Substitutions in a minibinder against a phage single-stranded DNA-binding protein

The target is a single-stranded DNA-binding protein from an uncultured Caudovirales phage: MISPTFSAKENKMIIAKQSSNSQSDFKLPPAGSFMARLYRIIDIGTQTTEWMGKRKMQRKIIAMFELHGEDNEGKPLQTLEGKPLIVSKRYTLSLDEKATLRKDLEAWRGKAFTQEELDGFNLEVLLGKCCMVSITHSSYEGKEYANISSISQIPSALKKLGEPKGVNELMIFTLNPFDQSKFEKLSEGMQGVIKKSSEYRNTFEPNSGPITSSSLEAMDDDIPF

The starting binder has 89 residues: QLRPATRAELQRVVALMEQLYANQKDPAVVRRVRDQLLAIKRRADDPNLERVLRIFFGGDDSGKLVFDEDKLSDDDEEHLEMFYNHYHQ

This is the structural model for those sequences.
Amino acid sequence: MISPTFSAKENKMIIAKQSSNSQSDFKLPPAGSFMARLYRIIDIGTQTTEWMGKRKMQRKIIAMFELHGEDNEGKPLQTLEGKPLIVSKRYTLSLDEKATLRKDLEAWRGKAFTQEELDGFNLEVLLGKCCMVSITHSSYEGKEYANISSISQIPSALKKLGEPKGVNELMIFTLNPFDQSKFEKLSEGMQGVIKKSSEYRNTFEPNSGPITSSSLEAMDDDIPF
Amino acid sequence: QLRPATRAELQRVVALMEQLYANQKDPAVVRRVRDQLLAIKRRADDPNLERVLRIFFGGDDSGKLVFDEDKLSDDDEEHLEMFYNHYHQ
């Protein structure tokens, strides 16, 4: 019953998953505030979303973070094999005033974007950088998910103690240019989401029909959602 | 302490959201939907219901509709869409 068959939900999901073949090794990231390091940015392209019968096409990215430090009980934020726990957040790729990405990045940097920055900001500069993330849990049909509710700057006192040693390899995946070798390193679920994007379909599947709800399934491998 | 919300209750929350979204300018509908959502909240605990109430009615007990689609954050919009799509019939 690990079924990632929630096709409608997968259109919008950040899924912290439990892998059934390594369940003793996985744990859901706990709720709370923890130090995190951004290690992966994935351009998932233009995705179709629905809201009360309205369809929207929006360019989306996924930001993936590794957690560092200890949970609220003093235990390492790691799997049983000692790898950092992972959380991620899906963003509309926008710095518009209401955009969650803008809000989170301004909070992370500790200052507002200037107009010059709003005209173009290269997200790659954030790879390898650390922040504080606040994590909450959500539940849908008995499955629990860990979500980033907010991102903030690391307090000065913690910065003076030094930032944690990074563990996961840094990666940015783009659709233009498309990098096949990076694409193949992404989970099958993530590949499936990218394949539903307008950019992927226009490049590799000309004359494909519009994305249907049945094509929104399956997104749950090494993405910790 | 309250019990977890059932699937049927969460489906009812979605149906109430639909009524509210379609009838935002009708004070009688807004009041009726708010009262029914609060009735569910008194019986059942669910963070999604709490977030829906915050998004549509805010954090106070005035019962006024504060929902403004043009000011809705992407994060809240994504939450509502995920919740809606999961429990919509």

The site includes two aromatic residues on target strands, W51 and Y140. Binder Y21, L80 and E81 lie against the first, and binder N48, M82 and H86 against the second, while the start of the binder's fourth helix hydrogen-bonds to target T100. All structures and binding effects here are computed, not measured. Each step modifies the running best, and residues belong to the binder unless assigned to the target.

Step 1 is E78R, in helix 4, where the glutamate only grazes target R90. Carrying it, the binder is predicted to bind better than the starting design, and the substitution is kept. R78 lies against target F225, as now do H79 and M82, and E81 meets target T49. This added packing may outweigh the cost of placing a positive charge near target R90.

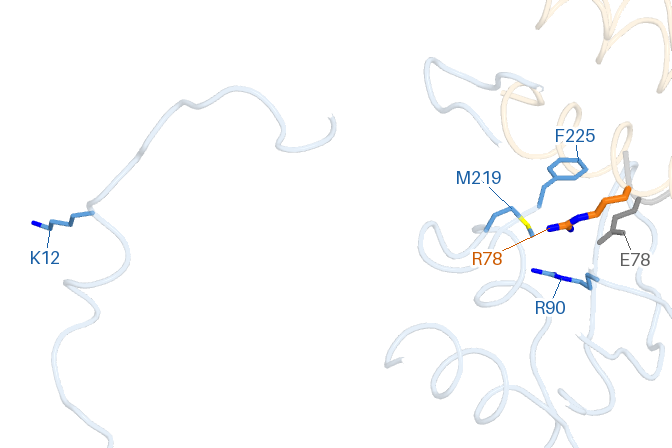
E78R, with the old side chain gray, the new one orange, and target residues including R90 and F225 blue. Here and below, any dashes link polar atoms that lie close in one sampled model; some don't hold up in repeat predictions, and the text doesn't count them.

Step 2 is F67H/N85Y/H88R. Loop residues F67 and H88 have no lasting target contact, and N85 in helix 4 brushes target E50. The predicted effect is stronger binding, so all three are carried forward. Y85 and R88 only skim target L216, and H67 stays free. Elsewhere, the new contacts of H79, E81 and M82 disappear, while R7 packs against target E141 and N48 engages target S139 and Y140. The substituted residues' own contacts do not explain the gain.

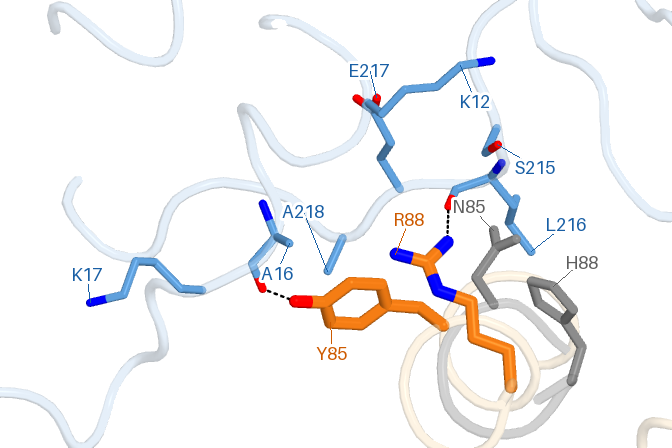
N85Y and H88R, with target S215, L216 and E217.

Step 3 is N48D, in helix 3. The asparagine hydrogen-bonds to the backbone of target S139 and rests on target Y140. In the prediction, this binder greatly underperforms the running best, and N48 stays. No reliable bound arrangement emerges. Aspartate has nearly the same shape but is charged and lacks the amide's hydrogen-bond donor, which the target backbone probably needs.

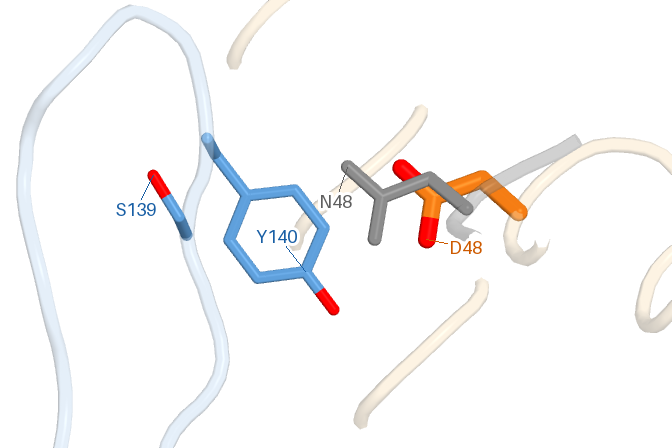
N48D, with target S139 and Y140.

Step 4 is E18D/H79F. E18 in helix 1 scarcely reaches target M52, while H79 in helix 4 packs and hydrogen-bonds with target Y140. The modelled interface is more stable, and this becomes the running best. D18 makes no lasting contact, and F79 keeps the packing without the hydrogen bond. The binder shifts, bringing F56 and L72 onto target W51, taking M17 and Y84 off target M52 and parting E77 from target K56. A nonpolar ring may suit the tyrosine better, although neither substitution is tested alone.

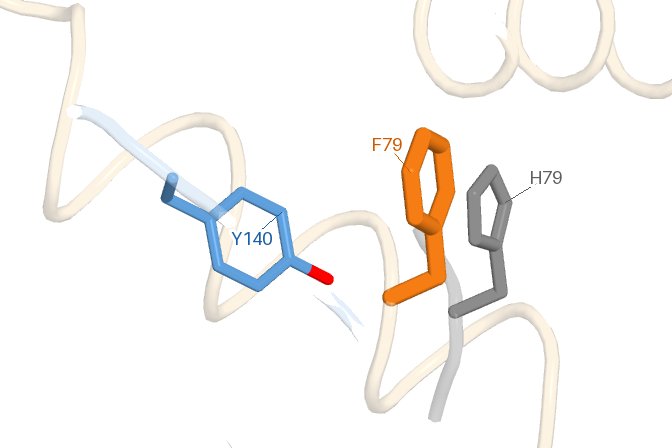
H79F, with target Y140.

Step 5 is Y21E/F83Y. Y21 in helix 1 lies against target W51 and M52, and F83 in helix 4 against target Y140. Carrying both, the binder is severely impaired in predicted binding, and the pair is dropped. E21 touches only target M52, Y83 keeps its partner, and in the shifted pose D74 loses its backbone hydrogen bond to target T100. A carboxylate beside a hydrophobic patch is a plausible cause, though the added hydroxyl may contribute.

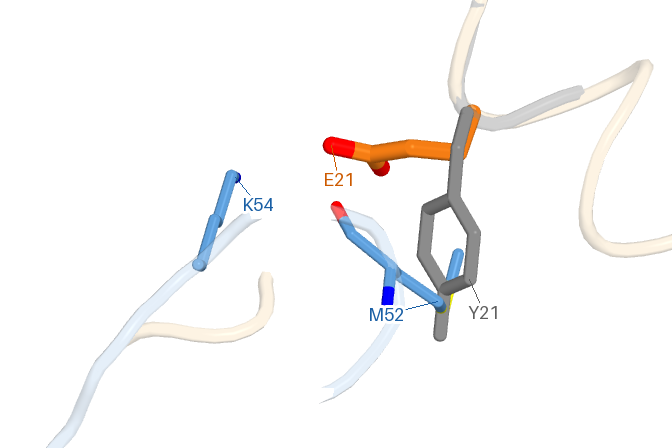
Y21E, with target M52 and K54 and the old binder overlaid on the new pose.

Step 6 is I55L/L72M, in helix 3 and a loop, where both old residues touch target W51. Binding is expected to be neither stronger nor weaker, so the running best stands. The pose shifts: L55 loses contact and F79 leaves target Y140, but M72 stays on target W51 and Y84 joins it. The tryptophan seems to accept different sets of hydrophobic neighbors.

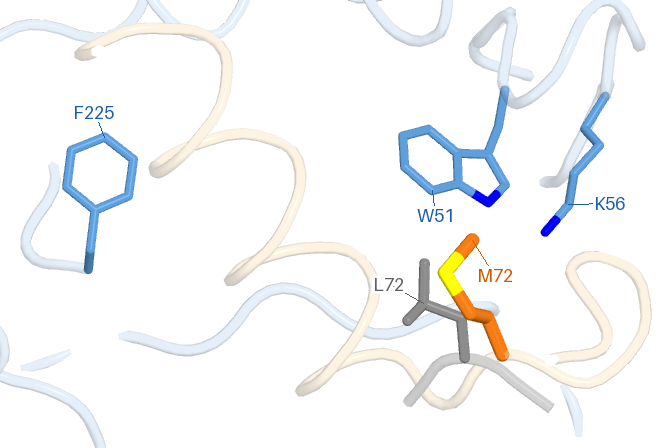
L72M, with target W51, K56 and F225.

Step 7 is Y21M/L80F. Y21 covers target W51 and M52, and L80 meets the same tryptophan from helix 4. The modelled binder falls far short of the running best and is discarded. It cannot be placed with confidence. Losing one ring may leave a gap, or adding the other may crowd the site.

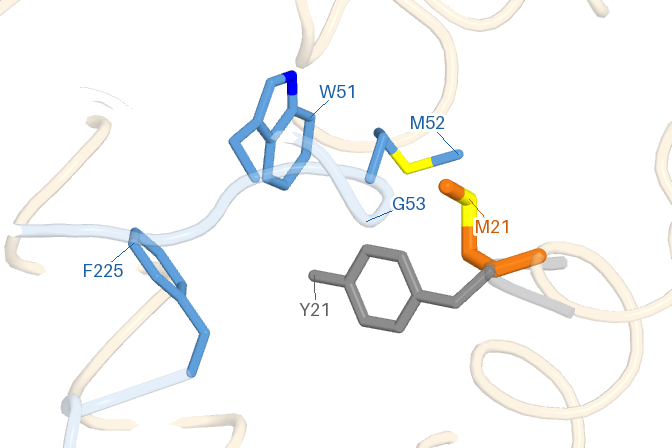
Y21M overlaid on the earlier pose, with target W51 and M52.

Step 8 is D74T/E81R, both in helix 4. D74 forms a salt bridge with target K60, lies against target Y91 and hydrogen-bonds to target T92 and T100; E81 pairs with target R90. The interface is predicted to be far less stable, and both acids stay. No dependable pose remains, plausibly because a basic patch loses its partners and faces a new positive charge.

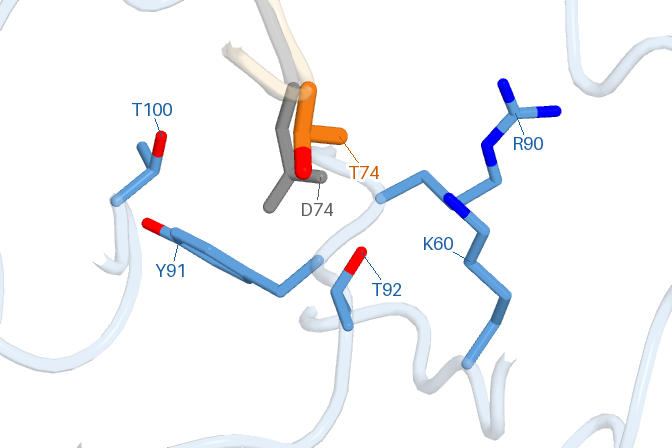
D74T overlaid on the earlier pose, with target K60, T92 and T100.

Step 9 is L2K/F83Y/Y84F. Of the old residues, only F83 holds a steady contact, with target Y140. Carrying these, the binder is impaired in predicted binding, and none is kept. Y83 remains on target Y140, and as the pose shifts F84 reaches target W51 while Y21 leaves it. F83Y also appears in step 5, which casts suspicion on its hydroxyl without isolating it.

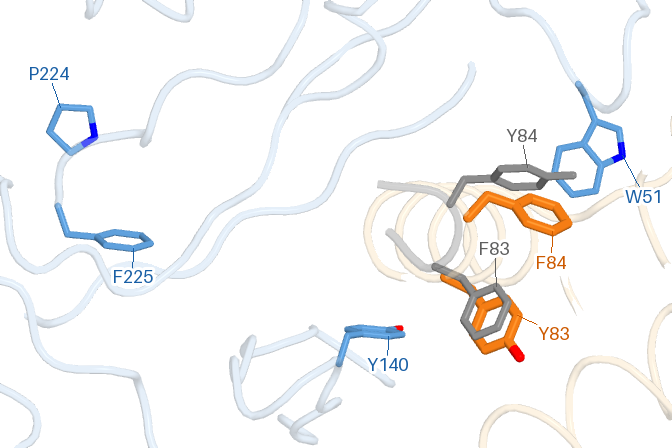
Y84F and F83Y, with target W51 and Y140.

Step 10 is Y21F, removing the hydroxyl from the ring that touches target W51 and M52. The computed effect is that binding stays about the same, and Y21 is retained. F21 keeps only target M52, which H67 also reaches, and F56 leaves target W51. The hydroxyl appears dispensable, perhaps because the binder can resettle.

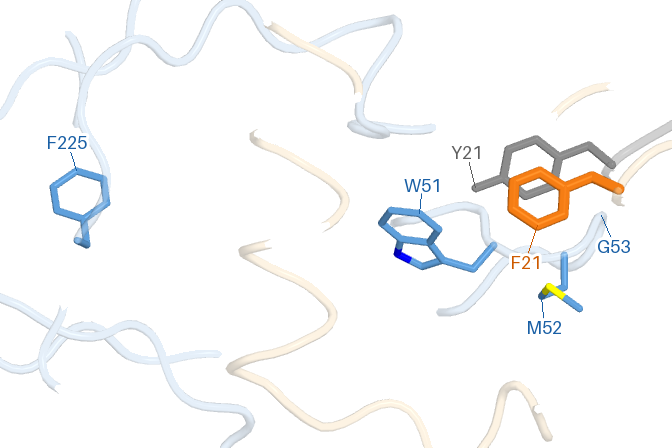
Y21F, with target W51, M52 and G53.

Step 11 is E77I, replacing a helix 4 glutamate that forms salt bridges with target K60 and R90. The binder is predicted to underperform the running best by a wide margin, so E77 stays. No convincing complex forms, suggesting that hydrophobic bulk cannot replace charge pairing here.

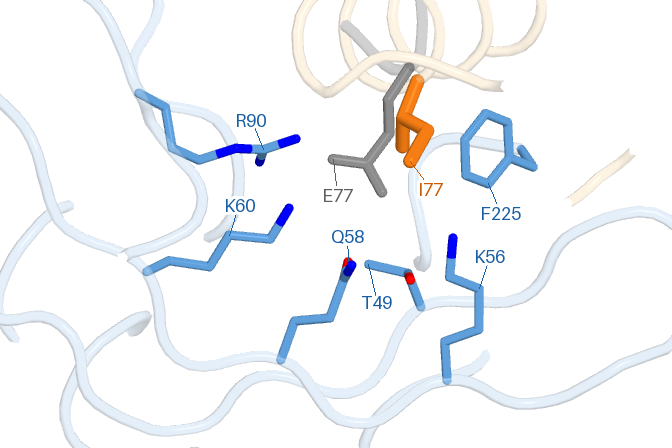
E77I overlaid on the earlier pose, with target K60 and R90.

Step 12 is R7V/F56L/F79R. R7 in helix 1 forms a salt bridge with target E141, F56 in helix 3 touches target W51 and M52, and F79 rests on target Y140. The computed interface is much less stable, and the set is rejected. The binder's position becomes uncertain. A charge pair and both aromatic patches change together, so any could be responsible.

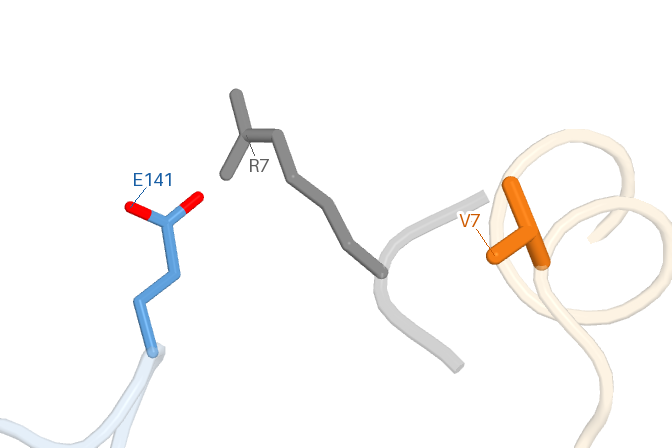
R7V overlaid on the earlier pose, with target E141.

Step 13 is D68S/D74R/L80I. Loop residue D68 grazes target W51, L80 packs against it, and D74 bonds to target K60, T92 and T100. Carrying these, the binder is greatly impaired in modelled binding and is set aside. It finds no clear pose. Repulsion between R74 and target K60 is a likely contributor, though the other substitutions may matter.

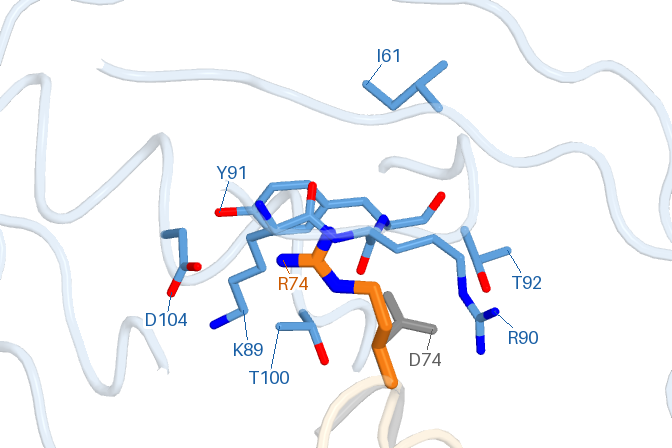
D74R overlaid on the earlier pose, with target R90, T92 and T100.

Step 14 is Y87N, late in helix 4. The tyrosine lies against target Y140 and E141 and hydrogen-bonds to the latter's backbone. The expected effect is much weaker binding, so Y87 stays. The complex is no longer well defined, probably because asparagine is too short to supply the same packing and hydrogen bond.

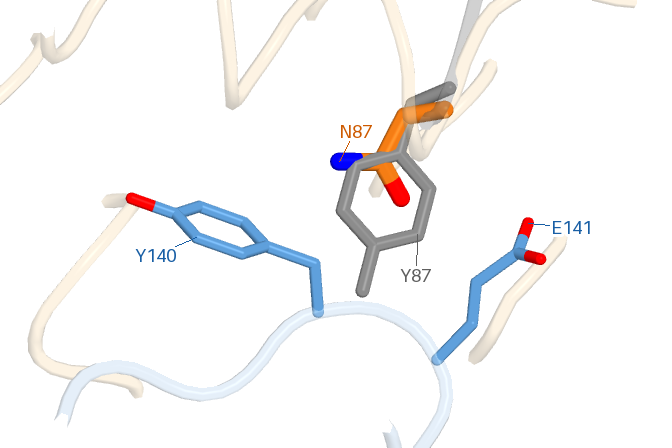
Y87N overlaid on the earlier pose, with target Y140 and E141.

Step 15 is N48S/F83G/R88Y. N48 bonds to the backbone of target S139, N48 and F83 touch target Y140, and R88 has no steady partner. The binder ranks far below the running best in predicted binding and is dropped. Its placement is unreliable. Serine may not reach the backbone, while glycine removes a ring and may loosen helix 4.

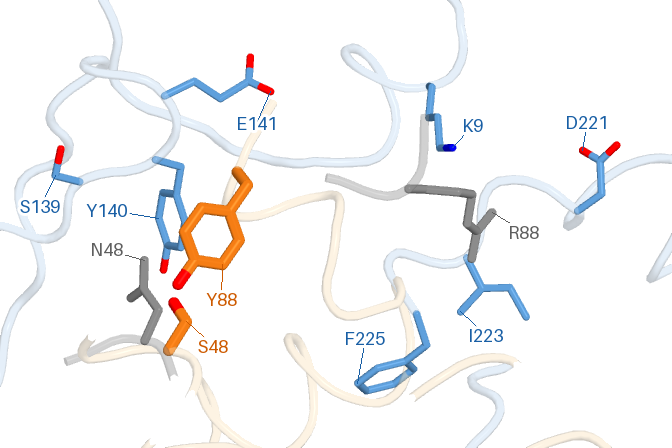
R88Y and N48S overlaid on the earlier pose, with target S139, Y140 and F225.

Step 16 is D74E, lengthening the acid that engages target K60, Y91, T92 and T100. The modelled interface is far less stable, and D74 is retained. E74 keeps the salt bridge and hydrogen-bonds to both threonines, but loses target Y91 and its own backbone bond to target T100. The binder shifts, drawing Y21 and F56 off target W51. Charge alone seems insufficient: the extra methylene may put the rest of the interface out of register.

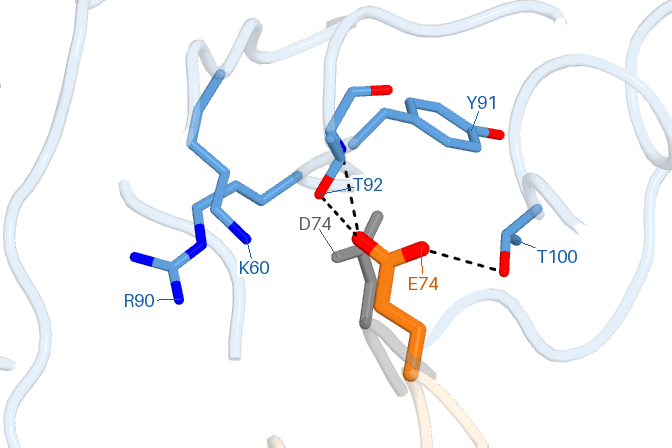
D74E, with target K60, Y91, T92 and T100.

Step 17 is F83V/H86E. Both old residues touch target Y140, and H86 also meets target K143 and hydrogen-bonds to target Y145. Carrying the pair, the binder is predicted to bind far more weakly, and neither is adopted. No trustworthy pose results, plausibly because the rings around target Y140 are thinned out.

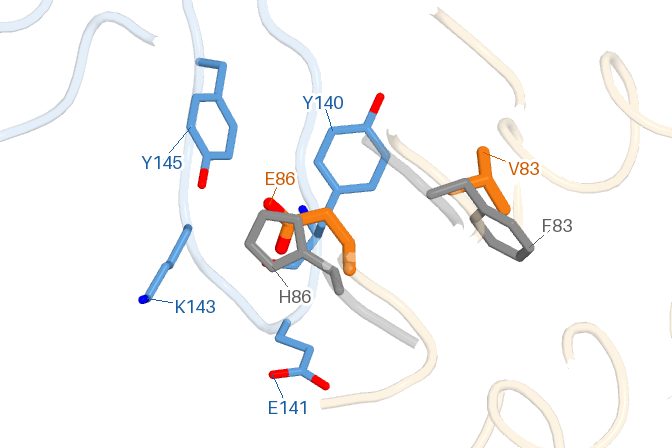
H86E and F83V overlaid on the earlier pose, with target Y140, K143 and Y145.

Step 18 is Y84F, at a helix 4 position without a steady target contact. Predicted binding is essentially unchanged, and the running best stands. F84 reaches target W51 as L72 leaves it, among other exchanges that may cancel. The loss in step 9 therefore probably involves L2K or F83Y.

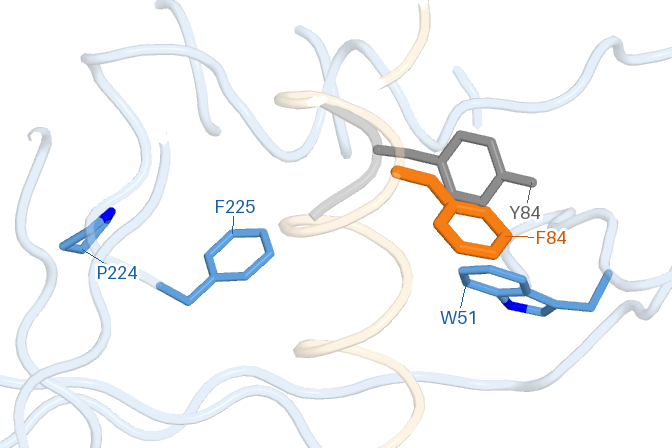
Y84F, with target W51, P224 and F225.

The overall best is the design from step 4, E18D/F67H/E78R/H79F/N85Y/H88R, which has a confidently modelled interface and is predicted to bind far better than the start: QLRPATRAELQRVVALMDQLYANQKDPAVVRRVRDQLLAIKRRADDPNLERVLRIFFGGDDSGKLVHDEDKLSDDDERFLEMFYYHYRQ

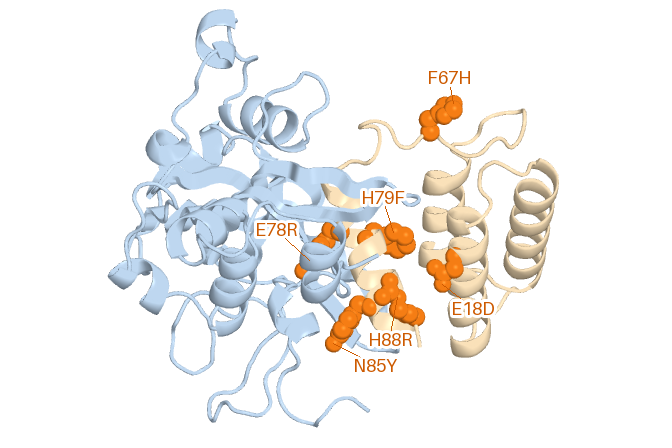
The final complex, with the target pale blue, the binder pale orange and the substituted side chains as orange spheres.

The predictions favor a binder whose fourth helix spans three patches. At the basic patch, they favor acids at binder positions 74, 77 and 81, facing target K60 and R90. Position 74 calls specifically for aspartate, and position 77 fares badly with isoleucine; the evidence for E81 comes only from a combined substitution.

Around target Y140, they favor the rings of F79, F83, H86 and Y87, with the neutral amide of N48 at the target backbone and R7 opposite target E141. Single substitutions support N48 and Y87 most directly.

At target W51 and M52, they favor hydrophobic cover from Y21, F56 and L80, with room for conservative changes at binder positions 21, 55, 72 and 84. The changes to avoid are removing or lengthening the central acids, putting an acid at position 48 or probably 21, and replacing interface rings with small or charged side chains.